The target is the bacterial crossover junction endodeoxyribonuclease RuvC.

Target sequence: MRILGIDPGSLITGYGIVDGGGGKLVHVCDGSIATDSKKPIHERLGMIFDFLQVVLIDYIPDAVAIEDIFLAKNVKSAIMLGHARGVAILCAAKAGIPVFEYTPAKVKQSVVGYGNATKEQVQKMIKTLLKMPVVPKKDASDALAVAICHMHHYRHQTLVSRFTRYK

Starting minibinder sequence: MSMIERIEAQVRRDLDLARQMAIRRKLAEIERGELSSRTIRRFAQIFANMGFPSVGALIEELRRAQ

Here is the predicted structure of the unmutated complex.
Amino acid sequence: MRILGIDPGSLITGYGIVDGGGGKLVHVCDGSIATDSKKPIHERLGMIFDFLQVVLIDYIPDAVAIEDIFLAKNVKSAIMLGHARGVAILCAAKAGIPVFEYTPAKVKQSVVGYGNATKEQVQKMIKTLLKMPVVPKKDASDALAVAICHMHHYRHQTLVSRFTRYK
Amino acid sequence: MSMIERIEAQVRRDLDLARQMAIRRKLAEIERGELSSRTIRRFAQIFANMGFPSVGALIEELRRAQ
Repeated sequence: MRILGIDPGSLITGYGIVDGGGGKLVHVCDGSIATDSKKPIHERLGMIFDFLQVVLIDYIPDAVAIEDIFLAKNVKSAIMLGHARGVAILCAAKAGIPVFEYTPAKVKQSVVGYGNATKEQVQKMIKTLLKMPVVPKKDASDALAVAICHMHHYRHQTLVSRFTRYK
Repeated sequence: MSMIERIEAQVRRDLDLARQMAIRRKLAEIERGELSSRTIRRFAQIFANMGFPSVGALIEELRRAQ
């Protein structure tokens, strides 16, 4: 099971890929997509789409995981986040790859064990869980975190299915 | 013409350079036996879903020949 996690942003979009084989989490890659803030929004969104499509071709994930918008502090920030998020979802959909969404609290709970963890606590846990040599940058860490969250959810859903089938 | 060369020729007709380079990396992995049949099938499906059914069909043909 290979999962691509995405932390959308119109200026910087984070991505991270994890494999789940043999009951272990394995880091595959991570990074960020930086767009030019002086470019119009349609050009920045196009760059995000094109980059993510290459990532899908390169890594062939089974699923895409994206953090859900739970609480938006202001309308303008919510709209800008929604643009980048919509592009990421569209890119996965055009490749026929299923998309799964998780709240920030659920991601933190899945990675650190409680929903109000600090970002630094999440970053340190990502390094530990994936046995990385350094703490990944914030956007890549958030992307890896949502990918790990989905891996845990996938494993839980698989167990529930097998239990139901015993009947 | 080899199955890989047929795929590369189709890719050059259908896709821009960045996507061509990504595909060439994957074809090299397939040629080295580094990808499972299941992964190659998913690779072919990505192209079919993106609107490049000729590329997808050639990759599926390559998968079946493995």

All structures and binding effects described here come from computation, not from measurement.

## Design 1: p.Arg42Met

The change p.Arg42Met is predicted to impair binding relative to the starting binder, which remains the baseline. Arg42, on binder helix 3, lies against a target loop, forming a salt bridge with Asp62 and a hydrogen bond to the backbone of Ile60. Methionine is also long and flexible, but its side chain has no charge or hydrogen-bond donor. The altered binder cannot be placed reliably, so the loss of these polar links is only a likely explanation.

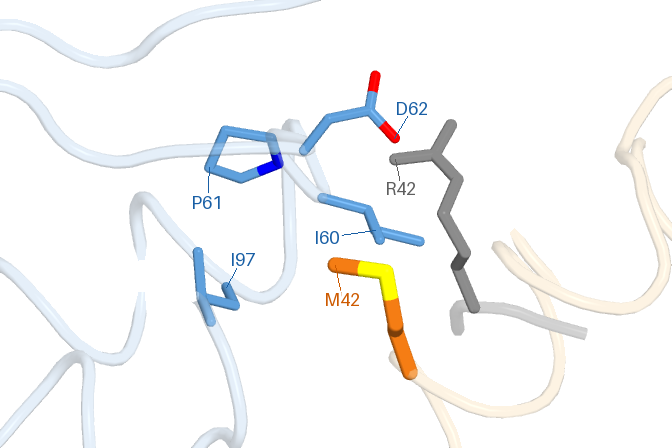
The p.Arg42Met site, with the old side chain in gray, the new one in orange, and target Ile60, Pro61, Asp62 and Ile97 in blue. The close-ups each come from a single predicted structure, whose polar contacts are dashed; only those that persist from model to model count as bonds in the text.

## Design 2: p.Arg42Lys

At the same position, p.Arg42Lys is predicted to be tolerated, and the baseline keeps arginine. Lysine preserves the salt bridge with target Asp62 and the contact with Ile60, though not the backbone hydrogen bond. Taken with the methionine result, this suggests that positive charge matters more here than that bond.

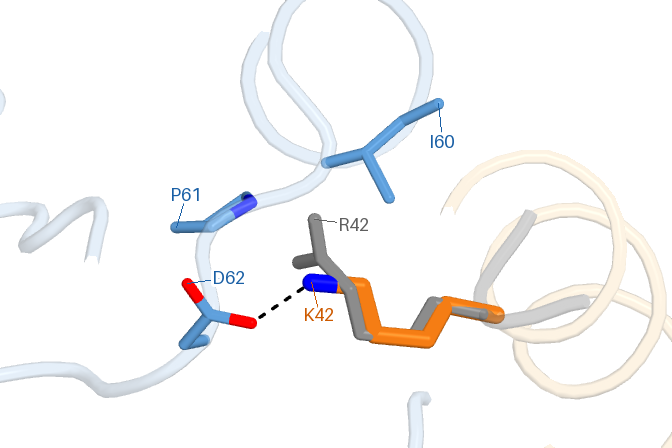
The p.Arg42Lys change beside target Ile60, Pro61 and Asp62.

## Design 3: p.Arg38Lys

The computed effect of p.Arg38Lys is neutral, and it is not adopted. Binder Arg38, one helical turn from Arg42, also pairs with target Asp62. Lysine makes no lasting contact with the target, and Arg42 loses its hydrogen bond to the target Ile60 backbone. Both interactions appear dispensable.

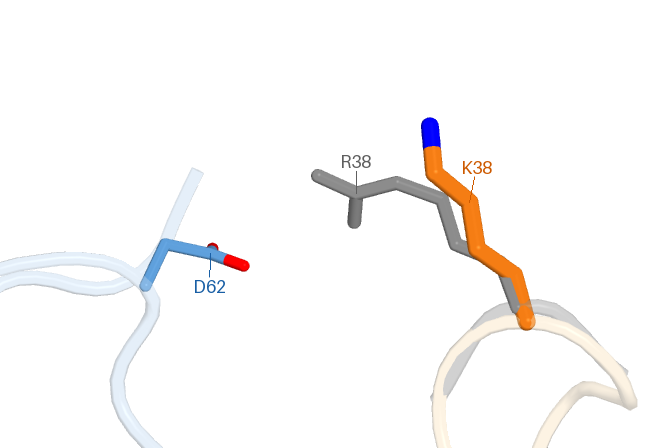
The p.Arg38Lys change with target Asp62.

## Design 4: p.Lys26Met

On binder helix 2, p.Lys26Met is computed to be unfavorable, so lysine stays. Lys26 rests against target Asp58 and Ile60 and donates a hydrogen bond to the Asp58 backbone. Methionine can mimic the hydrocarbon stem of lysine but not its charged amino tip. That difference may explain the result, although there is no dependable model of the new complex to confirm it.

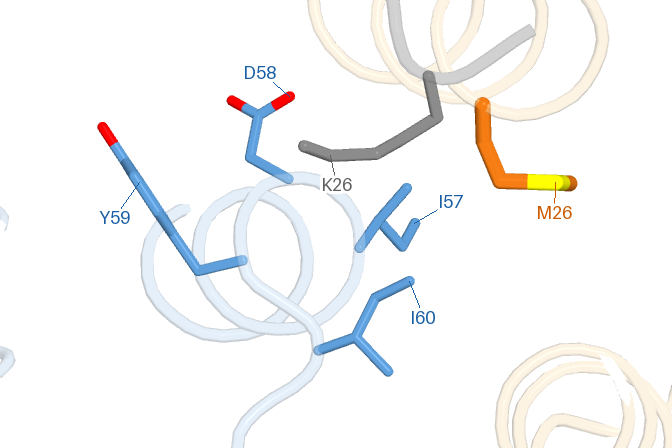
The p.Lys26Met change near target Ile57, Asp58, Tyr59 and Ile60.

## Design 5: p.Ile46Ala

Shortening a helix 3 side chain with p.Ile46Ala is predicted to be damaging, and the baseline stands. Binder Ile46 makes a nonpolar contact with target Ile60. The bound arrangement with alanine is uncertain, but a lone methyl group probably leaves much of that space unfilled.

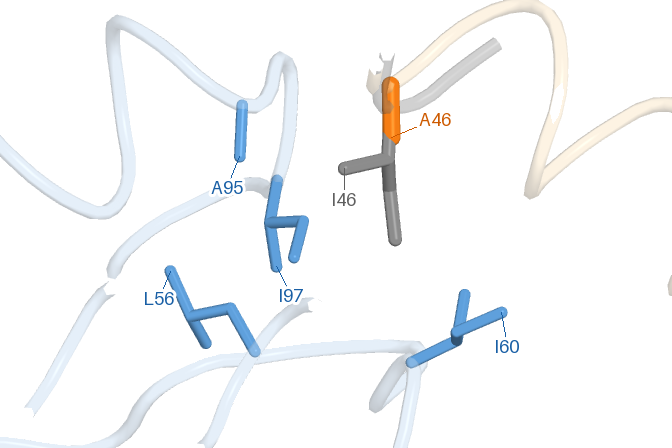
The p.Ile46Ala change among target Leu56, Ile60, Ala95 and Ile97.

## Design 6: p.Asn49Tyr

Predicted binding is about the same with p.Asn49Tyr, which is not carried forward. Asn49, on binder helix 3, touches target Ala95 and Gly96 and hydrogen-bonds to the Ala95 backbone. Tyrosine still meets both residues but lacks the bond, and binder Met50 loses contact with Ala95. The site seems to have room for a ring without rewarding it.

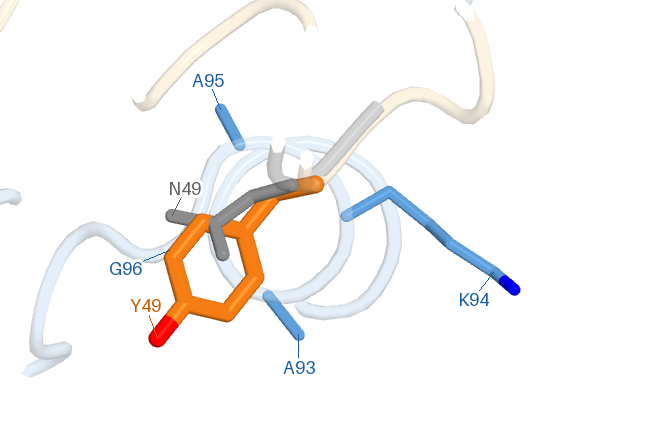
The p.Asn49Tyr change beside target Ala93, Lys94, Ala95 and Gly96.

## Design 7: p.Arg38Glu

The charge reversal p.Arg38Glu is predicted to be tolerated; the baseline is unchanged. The salt bridge with target Asp62 disappears, and glutamate finds no stable partner on the target. Since even an acidic residue is accepted here, Asp62 appears to be served mainly by binder position 42.

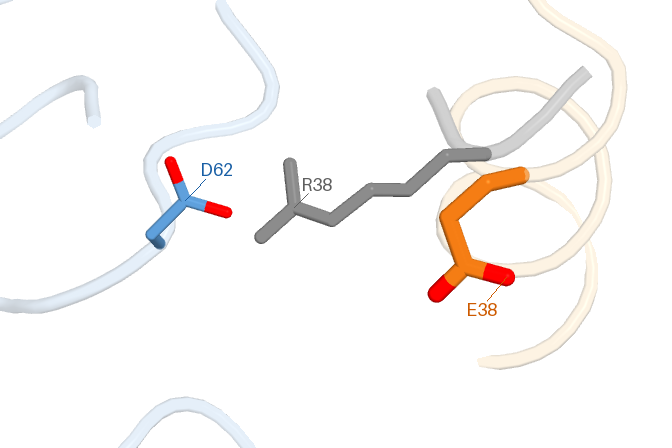
The p.Arg38Glu change with target Asp62.

## Design 8: p.Phe43Leu

The change p.Phe43Leu is predicted to improve binding, and this design becomes the baseline. Phe43, on binder helix 3, lies against target Ile57 and Ile60, whereas leucine in this model contacts only Ile60. The lost contact does not explain the gain. Possibly the smaller aliphatic side chain lets the helix settle more comfortably on the nonpolar surface.

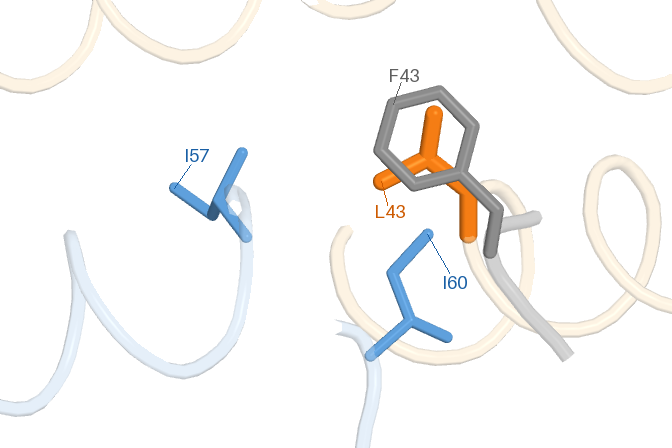
The p.Phe43Leu change next to target Ile57 and Ile60.

## Design 9: p.Ile46Trp

Introducing a large ring system with p.Ile46Trp is computed to be strongly unfavorable, and isoleucine is retained. In the current baseline, binder Ile46 sits against target Ile60 and Ile97. No trustworthy complex emerges with tryptophan, which is plausibly too bulky. As alanine also fares poorly, the site seems to need a close match in size and shape.

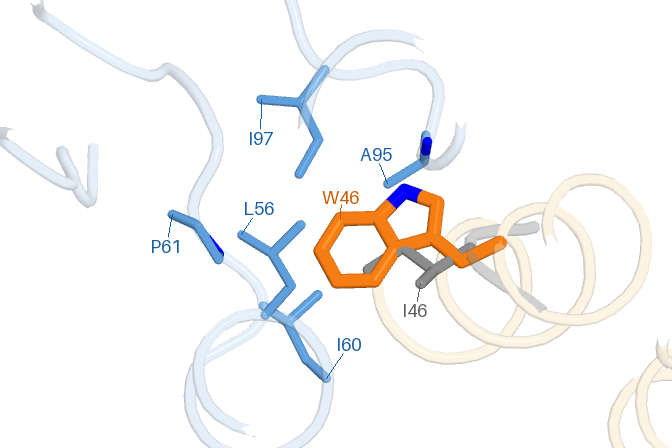
The p.Ile46Trp change among target Leu56, Ile60, Pro61, Ala95 and Ile97.

## Design 10: p.Arg19Lys

On binder helix 2, p.Arg19Lys is predicted to be highly advantageous, and it joins Leu43 in the baseline. Both side chains hydrogen-bond to target Gln53 and lie along Gln53 and Ile57, so the contacts leave this large effect unexplained. The compact amino group of lysine may simply fit better than the broad, flat guanidinium of arginine.

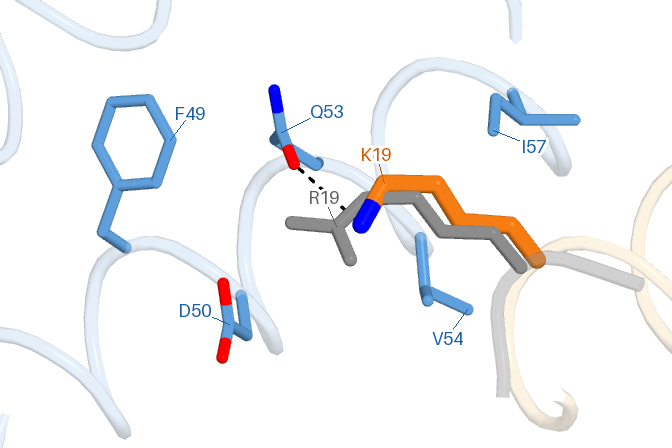
The p.Arg19Lys change near target Asp50, Gln53, Val54 and Ile57.

## Design 11: p.Arg25Lys

The same exchange farther along helix 2, p.Arg25Lys, is computed to be neutral and is not kept. Binder Arg25 forms a salt bridge with target Asp58, while lysine has no persistent target contact. The neighboring binder Lys26 also loses its contact with target Ile57. The bridge may be worth little, as is common when water competes for charged groups.

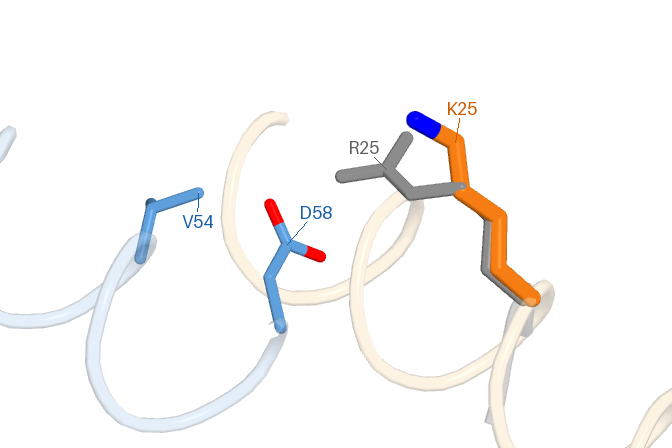
The p.Arg25Lys change with target Val54 and Asp58.

## Design 12: p.Asn49Gln

Lengthening the side chain with p.Asn49Gln leaves predicted binding essentially unchanged, so asparagine remains. Glutamine keeps the contacts with target Ala95 and Gly96 but, despite having the same amide group, misses the hydrogen bond to the Ala95 backbone. As with tyrosine, that loss carries no evident cost.

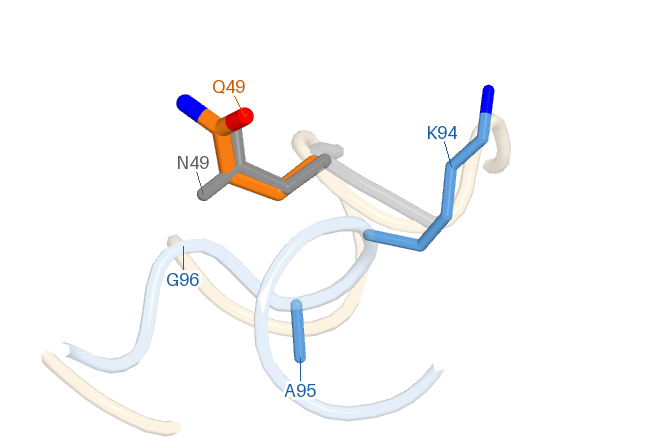
The p.Asn49Gln change beside target Lys94, Ala95 and Gly96.

## Design 13: p.Ala18Pro

The change p.Ala18Pro is computed to be favorable and enters the baseline. Alanine and proline both merely graze target Val54, so direct contact offers no explanation. Position 18 lies near the start of binder helix 2, where proline is accommodated far more easily than in mid-helix. Its rigid ring might help hold the backbone in a suitable shape.

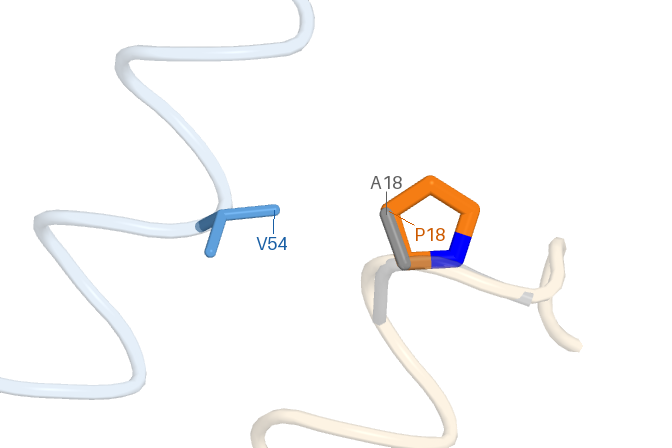
The p.Ala18Pro change with target Val54.

## Design 14: p.Ser54Lys

On binder helix 4, p.Ser54Lys is predicted to be tolerated, and the baseline keeps serine. Neither residue engages the target consistently. The added positive charge is probably too far from the acidic residues of the site to matter.

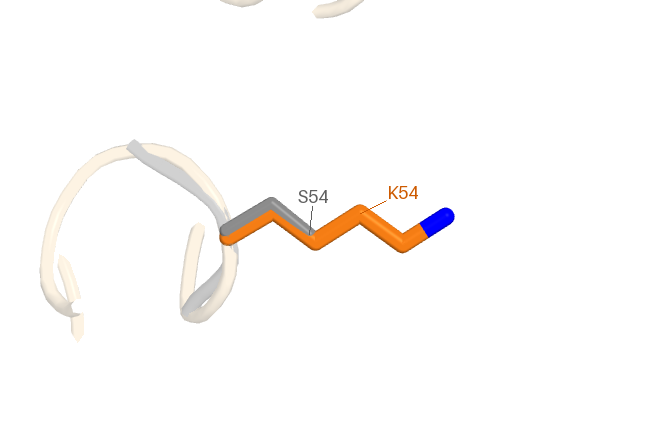
The p.Ser54Lys change, with no target residue near enough to be drawn.

## Design 15: p.Asn49Phe

No appreciable effect is computed for p.Asn49Phe, which is not adopted. Phenylalanine touches target Ala95 and Gly96 as asparagine does, but its side chain cannot donate the hydrogen bond to Ala95. Amides and aromatic rings thus appear about equally suitable on this part of the target.

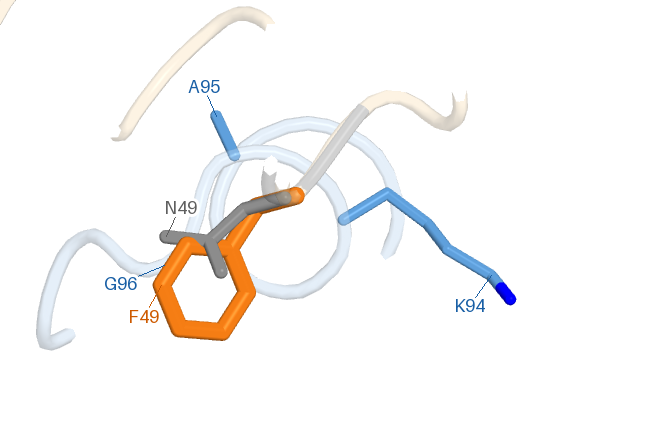
The p.Asn49Phe change beside target Lys94, Ala95 and Gly96.

## Design 16: p.Lys19Arg

Restoring arginine with p.Lys19Arg, now next to Pro18, is predicted to impair binding, so lysine stays. Arginine keeps the interactions with target Gln53 and Ile57 and adds a salt bridge with Asp50. However, binder Leu43 loses contact with target Ile57, and binder Met50 with target Leu56. Accommodating arginine may disturb nonpolar packing that is worth more than the new ion pair.

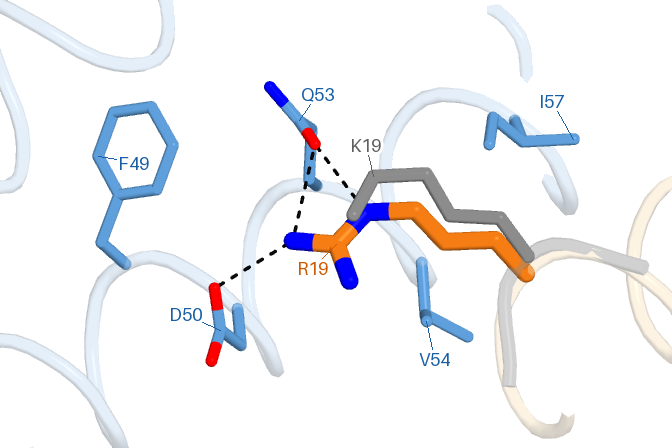
The p.Lys19Arg change near target Asp50, Gln53, Val54 and Ile57.

## Design 17: p.Ala22Gly

Removing a methyl group with p.Ala22Gly is predicted to be damaging, and the baseline holds. Ala22, on binder helix 2, fits against target Ile57, whereas glycine only brushes Ile57 and Asp58. The penalty could reflect both the lost packing and the tendency of glycine to destabilize helices.

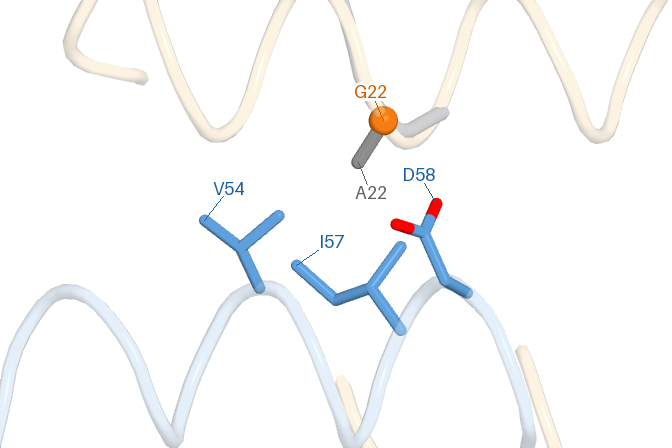
The p.Ala22Gly change next to target Val54, Ile57 and Asp58.

## Design 18: p.Arg25Asn

The change p.Arg25Asn is computed to be neutral and is not carried forward. The short, uncharged asparagine gives up the salt bridge with target Asp58 and forms no lasting contact in its place. This agrees with the lysine result in suggesting that the bridge contributes little.

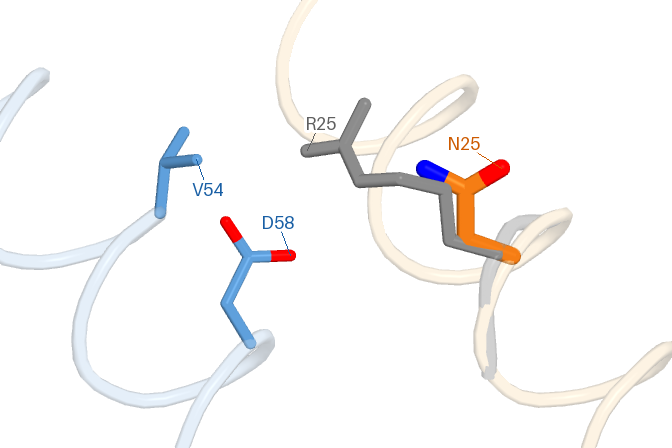
The p.Arg25Asn change with target Val54 and Asp58.

## The resulting binder

The best design overall carries p.Ala18Pro/p.Arg19Lys/p.Phe43Leu and is predicted to bind much better than the starting binder, with a confidently modelled interface.

Final sequence: MSMIERIEAQVRRDLDLPKQMAIRRKLAEIERGELSSRTIRRLAQIFANMGFPSVGALIEELRRAQ

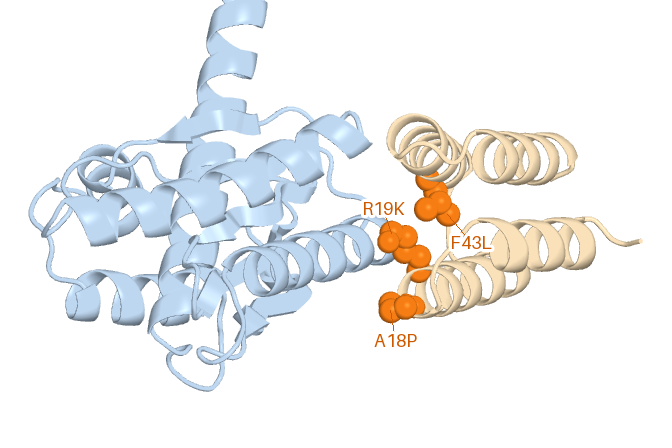
The whole final complex, with the target in pale blue, the binder in pale orange, and the side chains of p.Ala18Pro/p.Arg19Lys/p.Phe43Leu as orange spheres.

## What RuvC asks of a binder

The predictions favor well-fitted nonpolar side chains over target Ile57, Ile60 and Ile97. On the binder, that means alanine rather than glycine at 22, leucine rather than phenylalanine at 43, and isoleucine at 46, where alanine is unfavorable and tryptophan much more so. Binder Thr39, Phe47 and Met50 also cover this region, and Met50 makes a main-chain hydrogen bond to target Lys94, but these positions are untested.

Around that patch, the predictions favor lysine at binder position 19 beside target Gln53, lysine at 26 reaching the backbone of target Asp58, and arginine or lysine at 42 paired with target Asp62. Proline is preferred to alanine at binder position 18, perhaps for conformational reasons. Binder positions 25, 38, 49 and 54 accept every replacement tried, even where a salt bridge or hydrogen bond is lost. Binder Asp16 lies near the like-charged target Asp50, with unknown effect.

The computed results argue against methionine in place of the positive charge at binder position 26 or 42, against arginine at 19, and against side chains too small or too bulky for the nonpolar patch.